Mutations in a nanobody designed against a PTS system EIIA component

The target is the PTS system glucitol/sorbitol-specific EIIA component from Actinomycetes, possibly a single domain of it.

Target sequence: MATVLWESEVTGVGADAGDLLEGGVLILFGEPVPDALAEVSVVHRLGGDDAVGASPEIAPGDEVHLAADVFTIDEVGEIANRNLADLGHIVVYVNSPDQALLPGAVKATGSDLAAPSVGDTISFVRP

Starting nanobody (VHH), numbered sequentially along the chain: EVQLVESGGGLVQPGGSLRLSCAASGRTKLALFDGWFRQAPGKGRELVASIEVDIDYTYYPDSVEGRFTISRDNAKRMVYLQMNSLRAEDTAVYYCAAEGITPGSRLTLYWGQGTQVTVSS

Folding the sequences together gives this model.
Amino acid sequence: MATVLWESEVTGVGADAGDLLEGGVLILFGEPVPDALAEVSVVHRLGGDDAVGASPEIAPGDEVHLAADVFTIDEVGEIANRNLADLGHIVVYVNSPDQALLPGAVKATGSDLAAPSVGDTISFVRP
Amino acid sequence: EVQLVESGGGLVQPGGSLRLSCAASGRTKLALFDGWFRQAPGKGRELVASIEVDIDYTYYPDSVEGRFTISRDNAKRMVYLQMNSLRAEDTAVYYCAAEGITPGSRLTLYWGQGTQVTVSS
């Protein structure tokens, strides 16, 4: 039984985020976000009164859903859940086995990252 | 390219204070995170203070909250850890860490070599 742990809607894709995505790095940041951080991020806005994920507990084996694309989380950084809850901020490394686990990051496996469109859904799901 | 060098470690009695410094060199396109970690003998490395750059969001685990303070001096490219009310269990090697985007669009976490803090009577 799948459980949605956290969910948000894309409101912007920074001008430099595409290069990071091609390299397997997704940086999420929730509004409001300073311009410099927005330039490297997929920017999102949580739903108002119906927001999901006030206190996410993402763990290995959970999934990142970026629009229709699904990635399985292998490792979760020490402050990733707190950053996601407080700032809407998390870094996702995809298919990067040699990458050291960053404190605010998760490492995941799946297909290659592609830039989402404004209006797409981003979620973390427990399958 | 980014190099971090810690200083300020030493021997101090319980209840005492130390200020650790971390000097950064090398170039980043965008700095995202600065932090202090510690590693006691036989234990894993644990985060003891962090700051998300540009939004000044700080974090401290319960074990040090109220006693440790992270701060930055951007002009000098320094990050500090003020440690007050030190206890024997704070004895560890302390490492500074910095996370940023380098030229070439890579997100990288850099570590210093560590400085020893010993709290003993």

All structures and outcomes described here are computed predictions, and none is an experimental measurement.

Step 1. Leu107Phe changes a binder CDR3 residue that rests against target Val25, Val91, Tyr93 and Leu102. The variant comes out behind the starting design in the prediction and is dropped. Phenylalanine keeps these partners and reaches target Ile27, while binder Leu32 meets target Leu37. The added contacts do not explain the setback, though a rigid ring may fit this hydrophobic patch less comfortably than leucine.

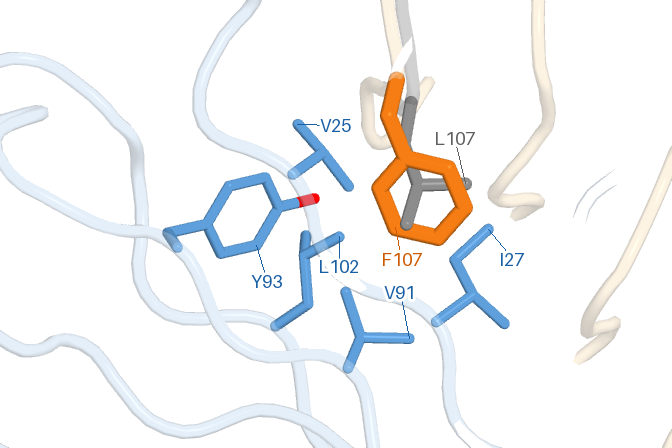
Leu107Phe beside target Val25, Ile27, Val91, Tyr93 and Leu102, with the old side chain gray, the new one orange and target residues blue. Dashes in these pictures mark polar contacts in a single prediction; the description keeps to bonds found in a majority of the models.

Step 2. Leu109Ile alters a CDR3 side chain lying against target Leu102. The prediction is about level, and the starting design remains the current lead. Isoleucine makes the same contact, suggesting that either branching pattern serves here.

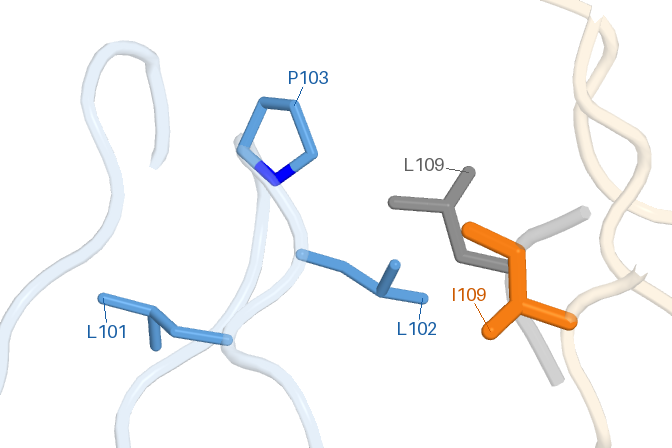
Leu109Ile with target Leu101, Leu102 and Pro103.

Step 3. Leu30Glu/Glu99Ile pairs a mutation in CDR1, where leucine contacts target Ala36, Leu37 and Val40, with one in CDR3, where glutamate lies against target Leu102. The pair falls far behind and is discarded. The variant cannot be placed reliably on the target, so its contacts are unknown. A carboxylate facing a nonpolar helical surface makes Leu30Glu the likelier cause, but this step does not separate the two.

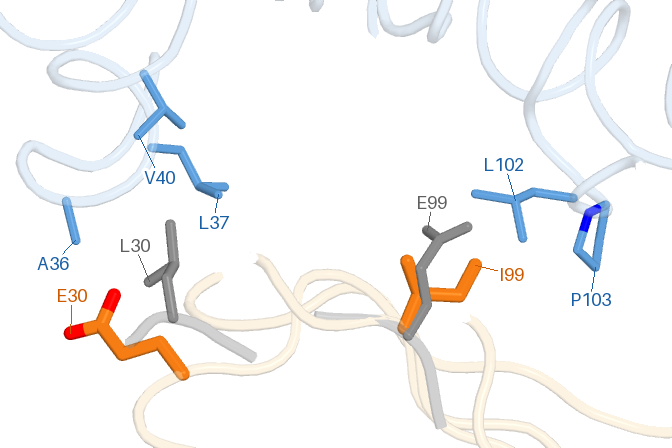
Leu30Glu/Glu99Ile with target Ala36, Leu37, Val40, Leu102 and Pro103.

Step 4. Lys29His/Tyr59Asp replaces a CDR1 lysine that forms a salt bridge with target Asp16 and a CDR2 tyrosine that leans on target Ile79 and Arg82. In the prediction this variant trails by a wide margin, and the current lead stands. No dependable binding geometry emerges. Histidine is shorter than lysine and mostly neutral, while aspartate lacks tyrosine's broad packing surface, so either mutation could be responsible.

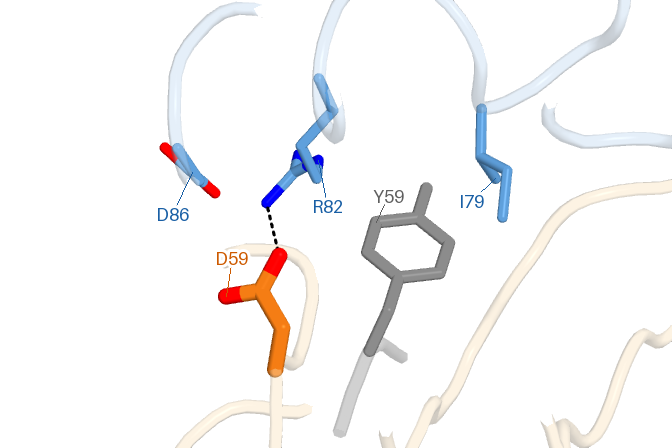
Tyr59Asp with target Ile79, Arg82 and Asp86.

Step 5. In Asp54Asn/Gly104Arg, the original CDR2 aspartate only grazes target Pro34, Ala36 and Leu37, and the CDR3 glycine has no consistent partner. The variant comes out ahead and becomes the current lead. Binder Asn54 settles against target Leu37, whereas Arg104 still makes no lasting contact. A neutral amide is probably easier to place beside nonpolar residues than a carboxylate. Both mutations also make the binder more positive, which may suit this acidic target, and neither can be credited alone.

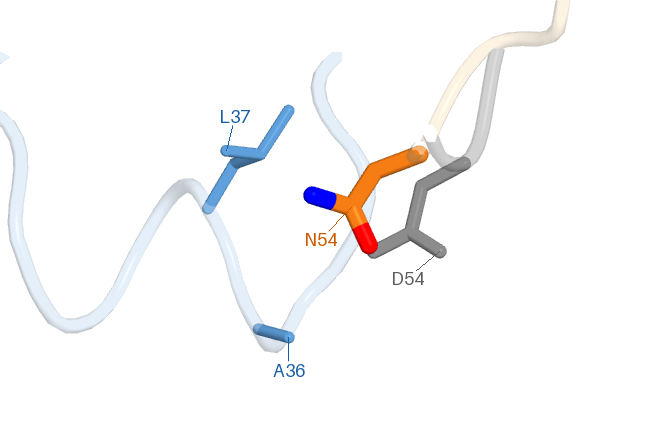
Asp54Asn with target Ala36 and Leu37.

Step 6. Ile55Leu/Leu107Gly involves a CDR2 isoleucine touching target Phe29, Pro34 and Leu87. It also involves the CDR3 leucine, which now contacts target Val25, Val91 and Leu102 and has a backbone hydrogen bond to Tyr93. The prediction puts the pair far behind, and it is not kept. Binder Leu55 loses target Leu87, Gly107 merely brushes target Tyr93 and Gln99, and binder Asn54 leaves target Leu37. Stripping the side chain from position 107 plausibly leaves a hydrophobic patch uncovered and loosens the loop, although Ile55Leu may contribute.

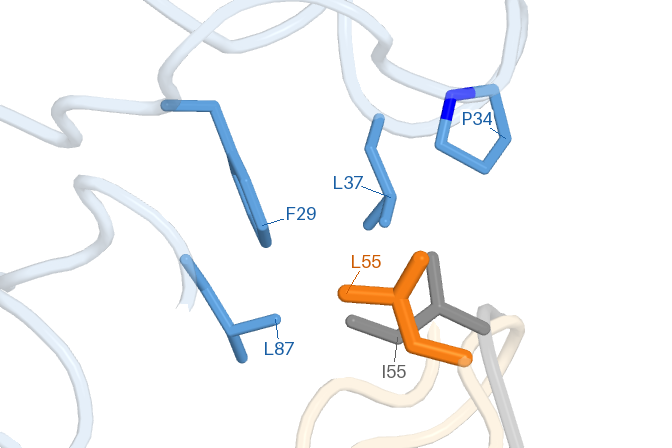
Ile55Leu with target Phe29, Pro34, Leu37 and Leu87.

Step 7. Ser50Tyr/Ile101Leu changes a CDR2 serine in marginal contact with target Ile79 and a CDR3 isoleucine set against target Val40. This combination comes out behind, leaving the current lead unchanged. Binder Leu101 retains target Val40, and Tyr50 meets target Ile79 and hydrogen-bonds to Asn83. However, binder Glu52 gives up its own bond to Asn83 and rests on target Leu87, while binder Leu107 loses target Leu102. The tyrosine may displace an existing interaction, but its effect is not isolated.

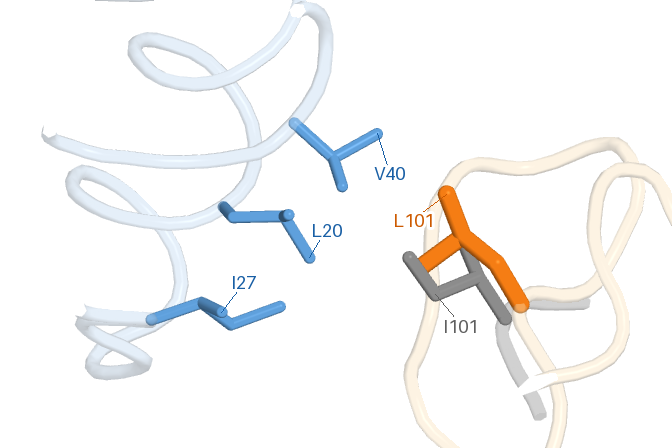
Ile101Leu with target Leu20, Ile27 and Val40.

Step 8. Leu107Lys puts a charge in place of the CDR3 leucine that covers target Val25, Val91 and Leu102 and bonds to Tyr93 through the backbone. The variant lands behind the current lead and is set aside. Lysine finds no stable partner, and the nanobody docks differently. Binder Phe33, Leu47 and Tyr57 pick up target Leu102, Pro103 and Ile79, respectively, but Tyr57 loses target Asp86 and Ile55 loses target Pro34. The hydrophobic patch probably offers too little to offset burying an amino group.

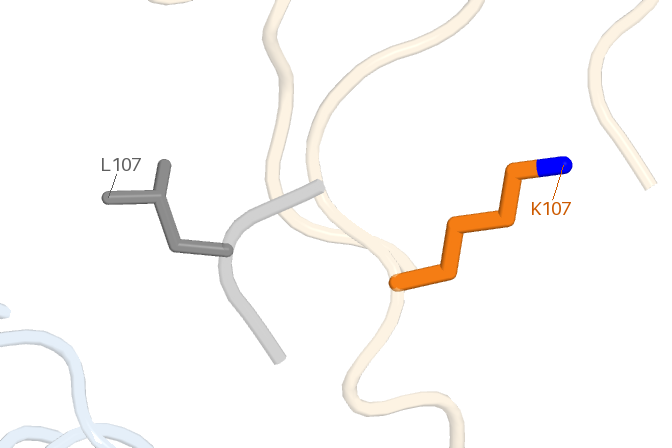
Leu107Lys, with the old binder superimposed on the new pose and no target residue near enough to be drawn.

Step 9. Gly100Val/Ser105Leu affects two CDR3 residues, a glycine without a regular target contact and a serine that skims target Asp19 and Leu20. The prediction places this variant ahead, and both mutations are carried forward. Binder Leu105 lies along target Asp16 and Asp19, while Val100 stays clear of the target. Leucine may add surface contact with the nonpolar parts of these helical residues, and valine may stiffen the loop. Their separate contributions are unknown.

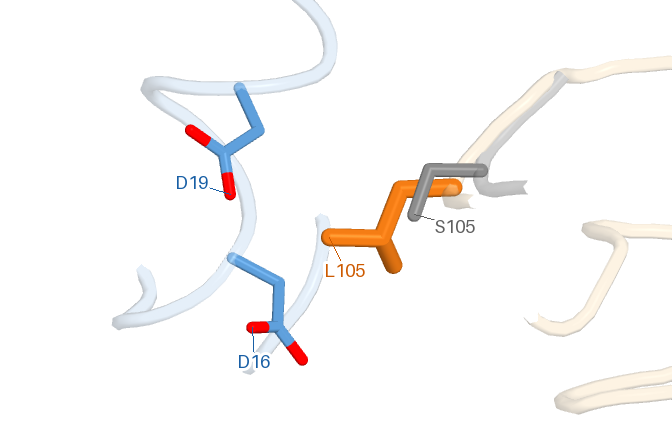
Ser105Leu with target Asp16 and Asp19.

Step 10. Phe33Trp/Glu52Asp enlarges a CDR1 ring that sits on target Pro103 and shortens a CDR2 side chain hydrogen-bonded to target Asn83. The pair comes out far behind and is not adopted. Tryptophan still meets Pro103, but aspartate loses the hydrogen bond and has only glancing contact with target Leu87 and His89. The shorter acid probably cannot reach its partner, although crowding by the tryptophan is not excluded.

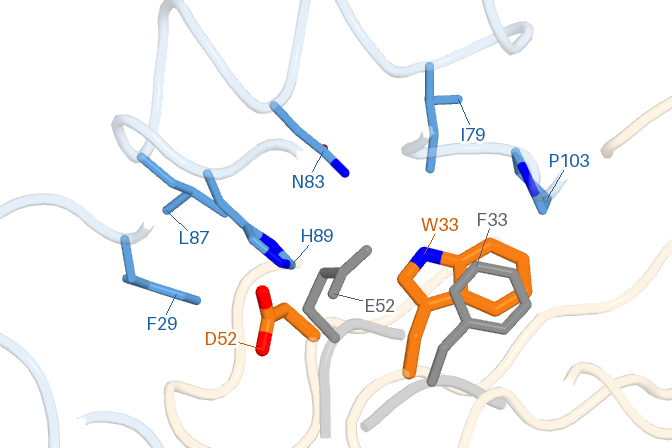
Phe33Trp/Glu52Asp with target Phe29, Ile79, Asn83, Leu87, His89 and Pro103.

Step 11. Leu109Tyr introduces an aromatic ring at the CDR3 position adjoining target Leu102. Little changes in the prediction, so leucine is retained. Tyrosine keeps the Leu102 contact, and the site appears to accommodate a ring of this size without rewarding it.

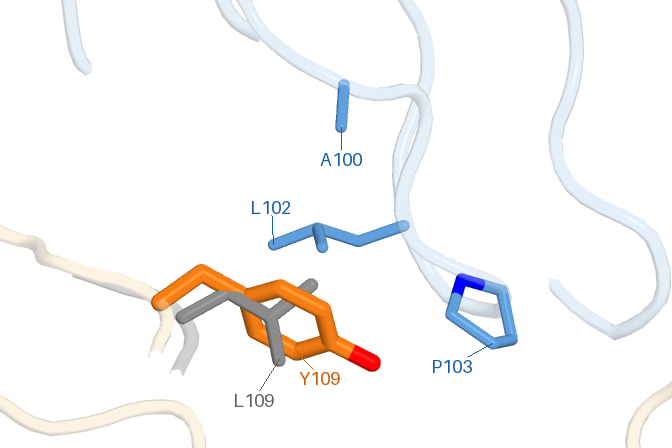
Leu109Tyr with target Ala100, Leu102 and Pro103.

Step 12. Leu32Ala/Tyr57Pro removes a CDR1 leucine that lightly touches target Ile27 and Leu37. It also removes a CDR2 tyrosine that hydrogen-bonds to target Arg82 and Asp86 and lies against Asp86 and Leu87. The variant finishes far behind and is discarded. Its placement on the target is too uncertain to assign contacts. Proline cannot supply those hydrogen bonds and may distort CDR2, while alanine might weaken the support of CDR1.

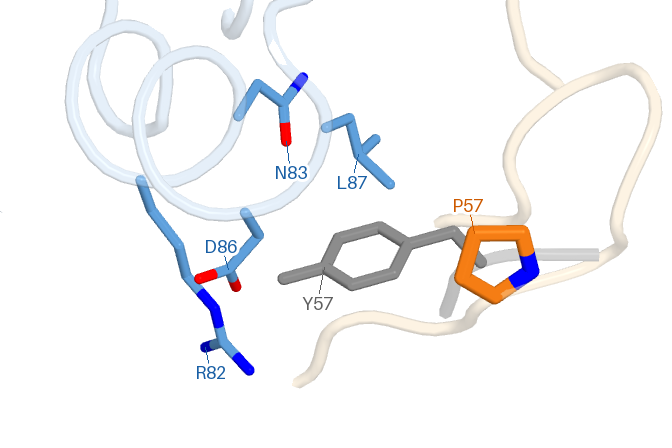
Tyr57Pro with target Arg82, Asn83, Asp86 and Leu87, the variant superimposed on the earlier design's pose.

Step 13. Leu109Trp again replaces the CDR3 leucine beside target Leu102. The prediction leaves it far behind the current lead, which is kept. Tryptophan contacts both Leu102 and Pro103 of the target, and binder Phe33 loses its hold on Pro103. Since isoleucine and tyrosine are tolerated, the larger indole probably exceeds the available room and intrudes on its neighbor.

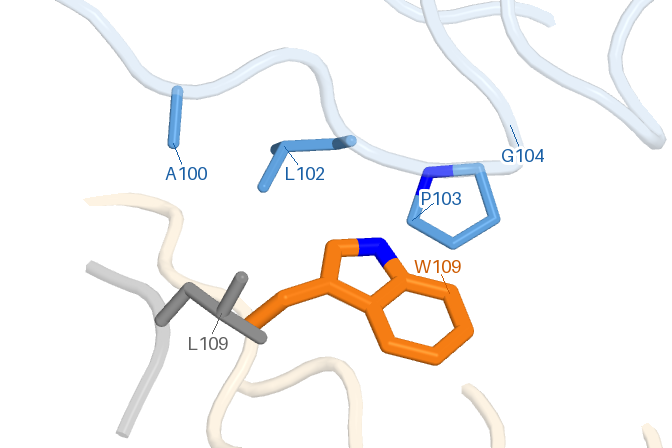
Leu109Trp with target Ala100, Leu102, Pro103 and Gly104.

Step 14. Tyr57Arg exchanges the CDR2 tyrosine that bonds to target Arg82 and Asp86 and rests on Asp86 and Leu87. This variant comes out ahead and takes over as the current lead. Arginine forms a salt bridge with target Asp86, hydrogen-bonds to Asn83 and lies against Ile79 and Asp86. Binder Phe33, Ile55 and Tyr59 gain target Leu102, His89 and Glu78, respectively, while binder Leu30, Phe37 and Ile55 lose target Leu37, Pro103 and Pro34. The gain likely comes from a long side chain that combines packing with a charge complementary to this helix.

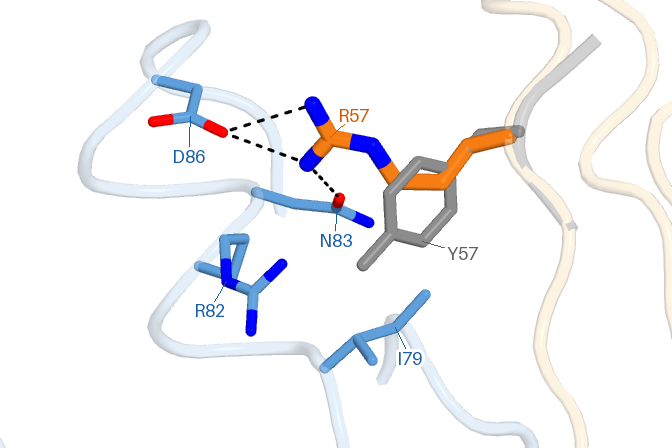
Tyr57Arg with target Ile79, Arg82, Asn83 and Asp86, the old binder overlaid on the new pose.

Step 15. Ser50Arg/Tyr59Lys modifies CDR2, where the serine now just reaches target Pro103 and the tyrosine contacts target Glu78, Ile79 and Pro103. The pair drops far behind in the prediction and is not carried forward. The nanobody moves on the target, with Lys59 forming a salt bridge to target Asp86 and Arg50 only grazing target Ile79 and Asn83. Binder Leu30 and Leu109 regain target Leu37 and Leu102, but binder Phe33, Leu47 and Ile55 lose target Leu102, Pro103 and His89. The salt bridge seemingly cannot compensate for lost aromatic packing, and positive charges clustered near binder Arg57 may repel one another.

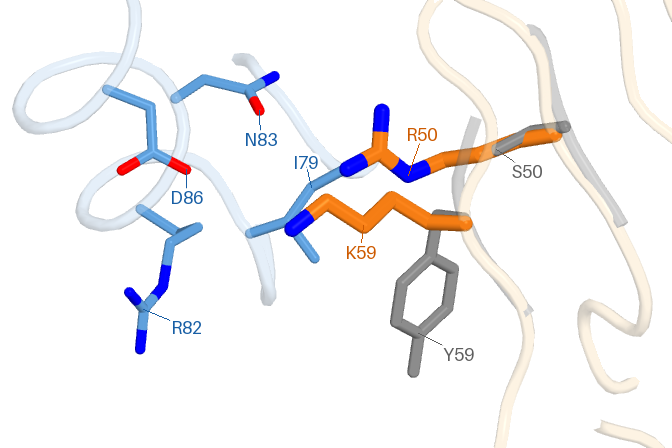
Ser50Arg/Tyr59Lys with target Ile79, Arg82, Asn83 and Asp86, the old binder overlaid on the new pose.

Step 16. Glu99Leu replaces a CDR3 glutamate that now hydrogen-bonds to target Tyr93 and Gln99 and touches target Leu102. The two designs come out roughly even, and glutamate stays. Leucine preserves only the Leu102 contact. Binder Ile55 also loses target His89, and binder Arg106 loses its hydrogen bond to the backbone of target Asp19. The contacts do not explain the tie, although avoiding the cost of desolvating a carboxylate may offset the losses.

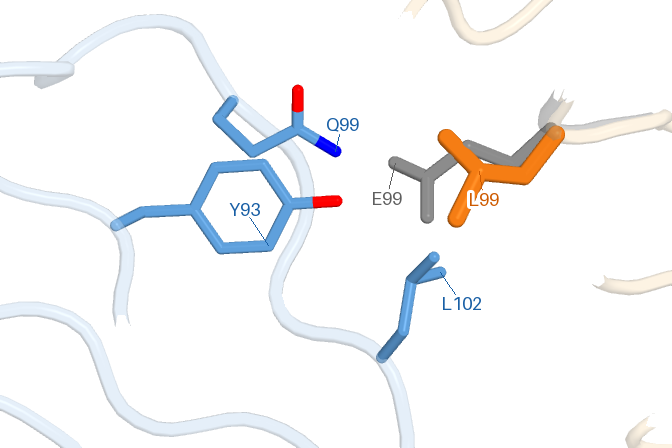
Glu99Leu with target Tyr93, Gln99 and Leu102.

The best design overall is that of step 14, carrying Asp54Asn/Tyr57Arg/Gly100Val/Gly104Arg/Ser105Leu. It comes out far ahead of the start in the prediction, and its interface is modelled with confidence.

Final sequence: EVQLVESGGGLVQPGGSLRLSCAASGRTKLALFDGWFRQAPGKGRELVASIEVNIDRTYYPDSVEGRFTISRDNAKRMVYLQMNSLRAEDTAVYYCAAEVITPRLRLTLYWGQGTQVTVSS

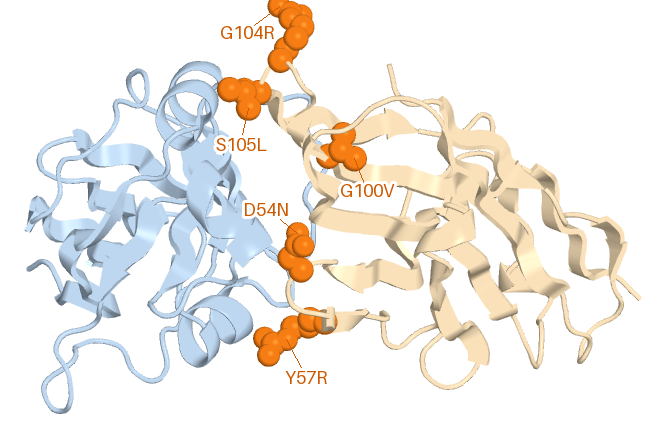
The final complex, with the target pale blue, the binder pale orange and side chains that differ from the start shown as orange spheres.

The predictions favor a binder that combines fitted hydrophobic side chains with well-placed polar ones. Leucine at binder position 107 covers target Val25 and Tyr93 and is preferred to phenylalanine or lysine. Binder Ile55 meets target Phe29, Leu87 and His89, while Leu30, Asn54 and Ile101 cover the region of target Ala36, Leu37 and Val40. Binder Phe33, Leu47 and Tyr59 gather around target Pro103. On the polar side, arginine at binder position 57 pairs with target Asp86, and Glu52 has the length to reach target Asn83. Binder Lys29, Leu105 and Arg106 engage the helix bearing target Asp16 and Asp19. Among these positions, only 57 and 107 are tested singly, so the other preferences are less certain.

Binder position 99 accepts glutamate or leucine, and position 109 accepts leucine, isoleucine or tyrosine but disfavors tryptophan. Paired mutations give more tentative warnings against charges at binder positions 30 and 59, bulky residues at 50, a shorter acid at 52, proline at 57 and glycine at 107. Extra contacts alone do not reliably improve the prediction, particularly when a larger side chain gains them at a neighbor's expense.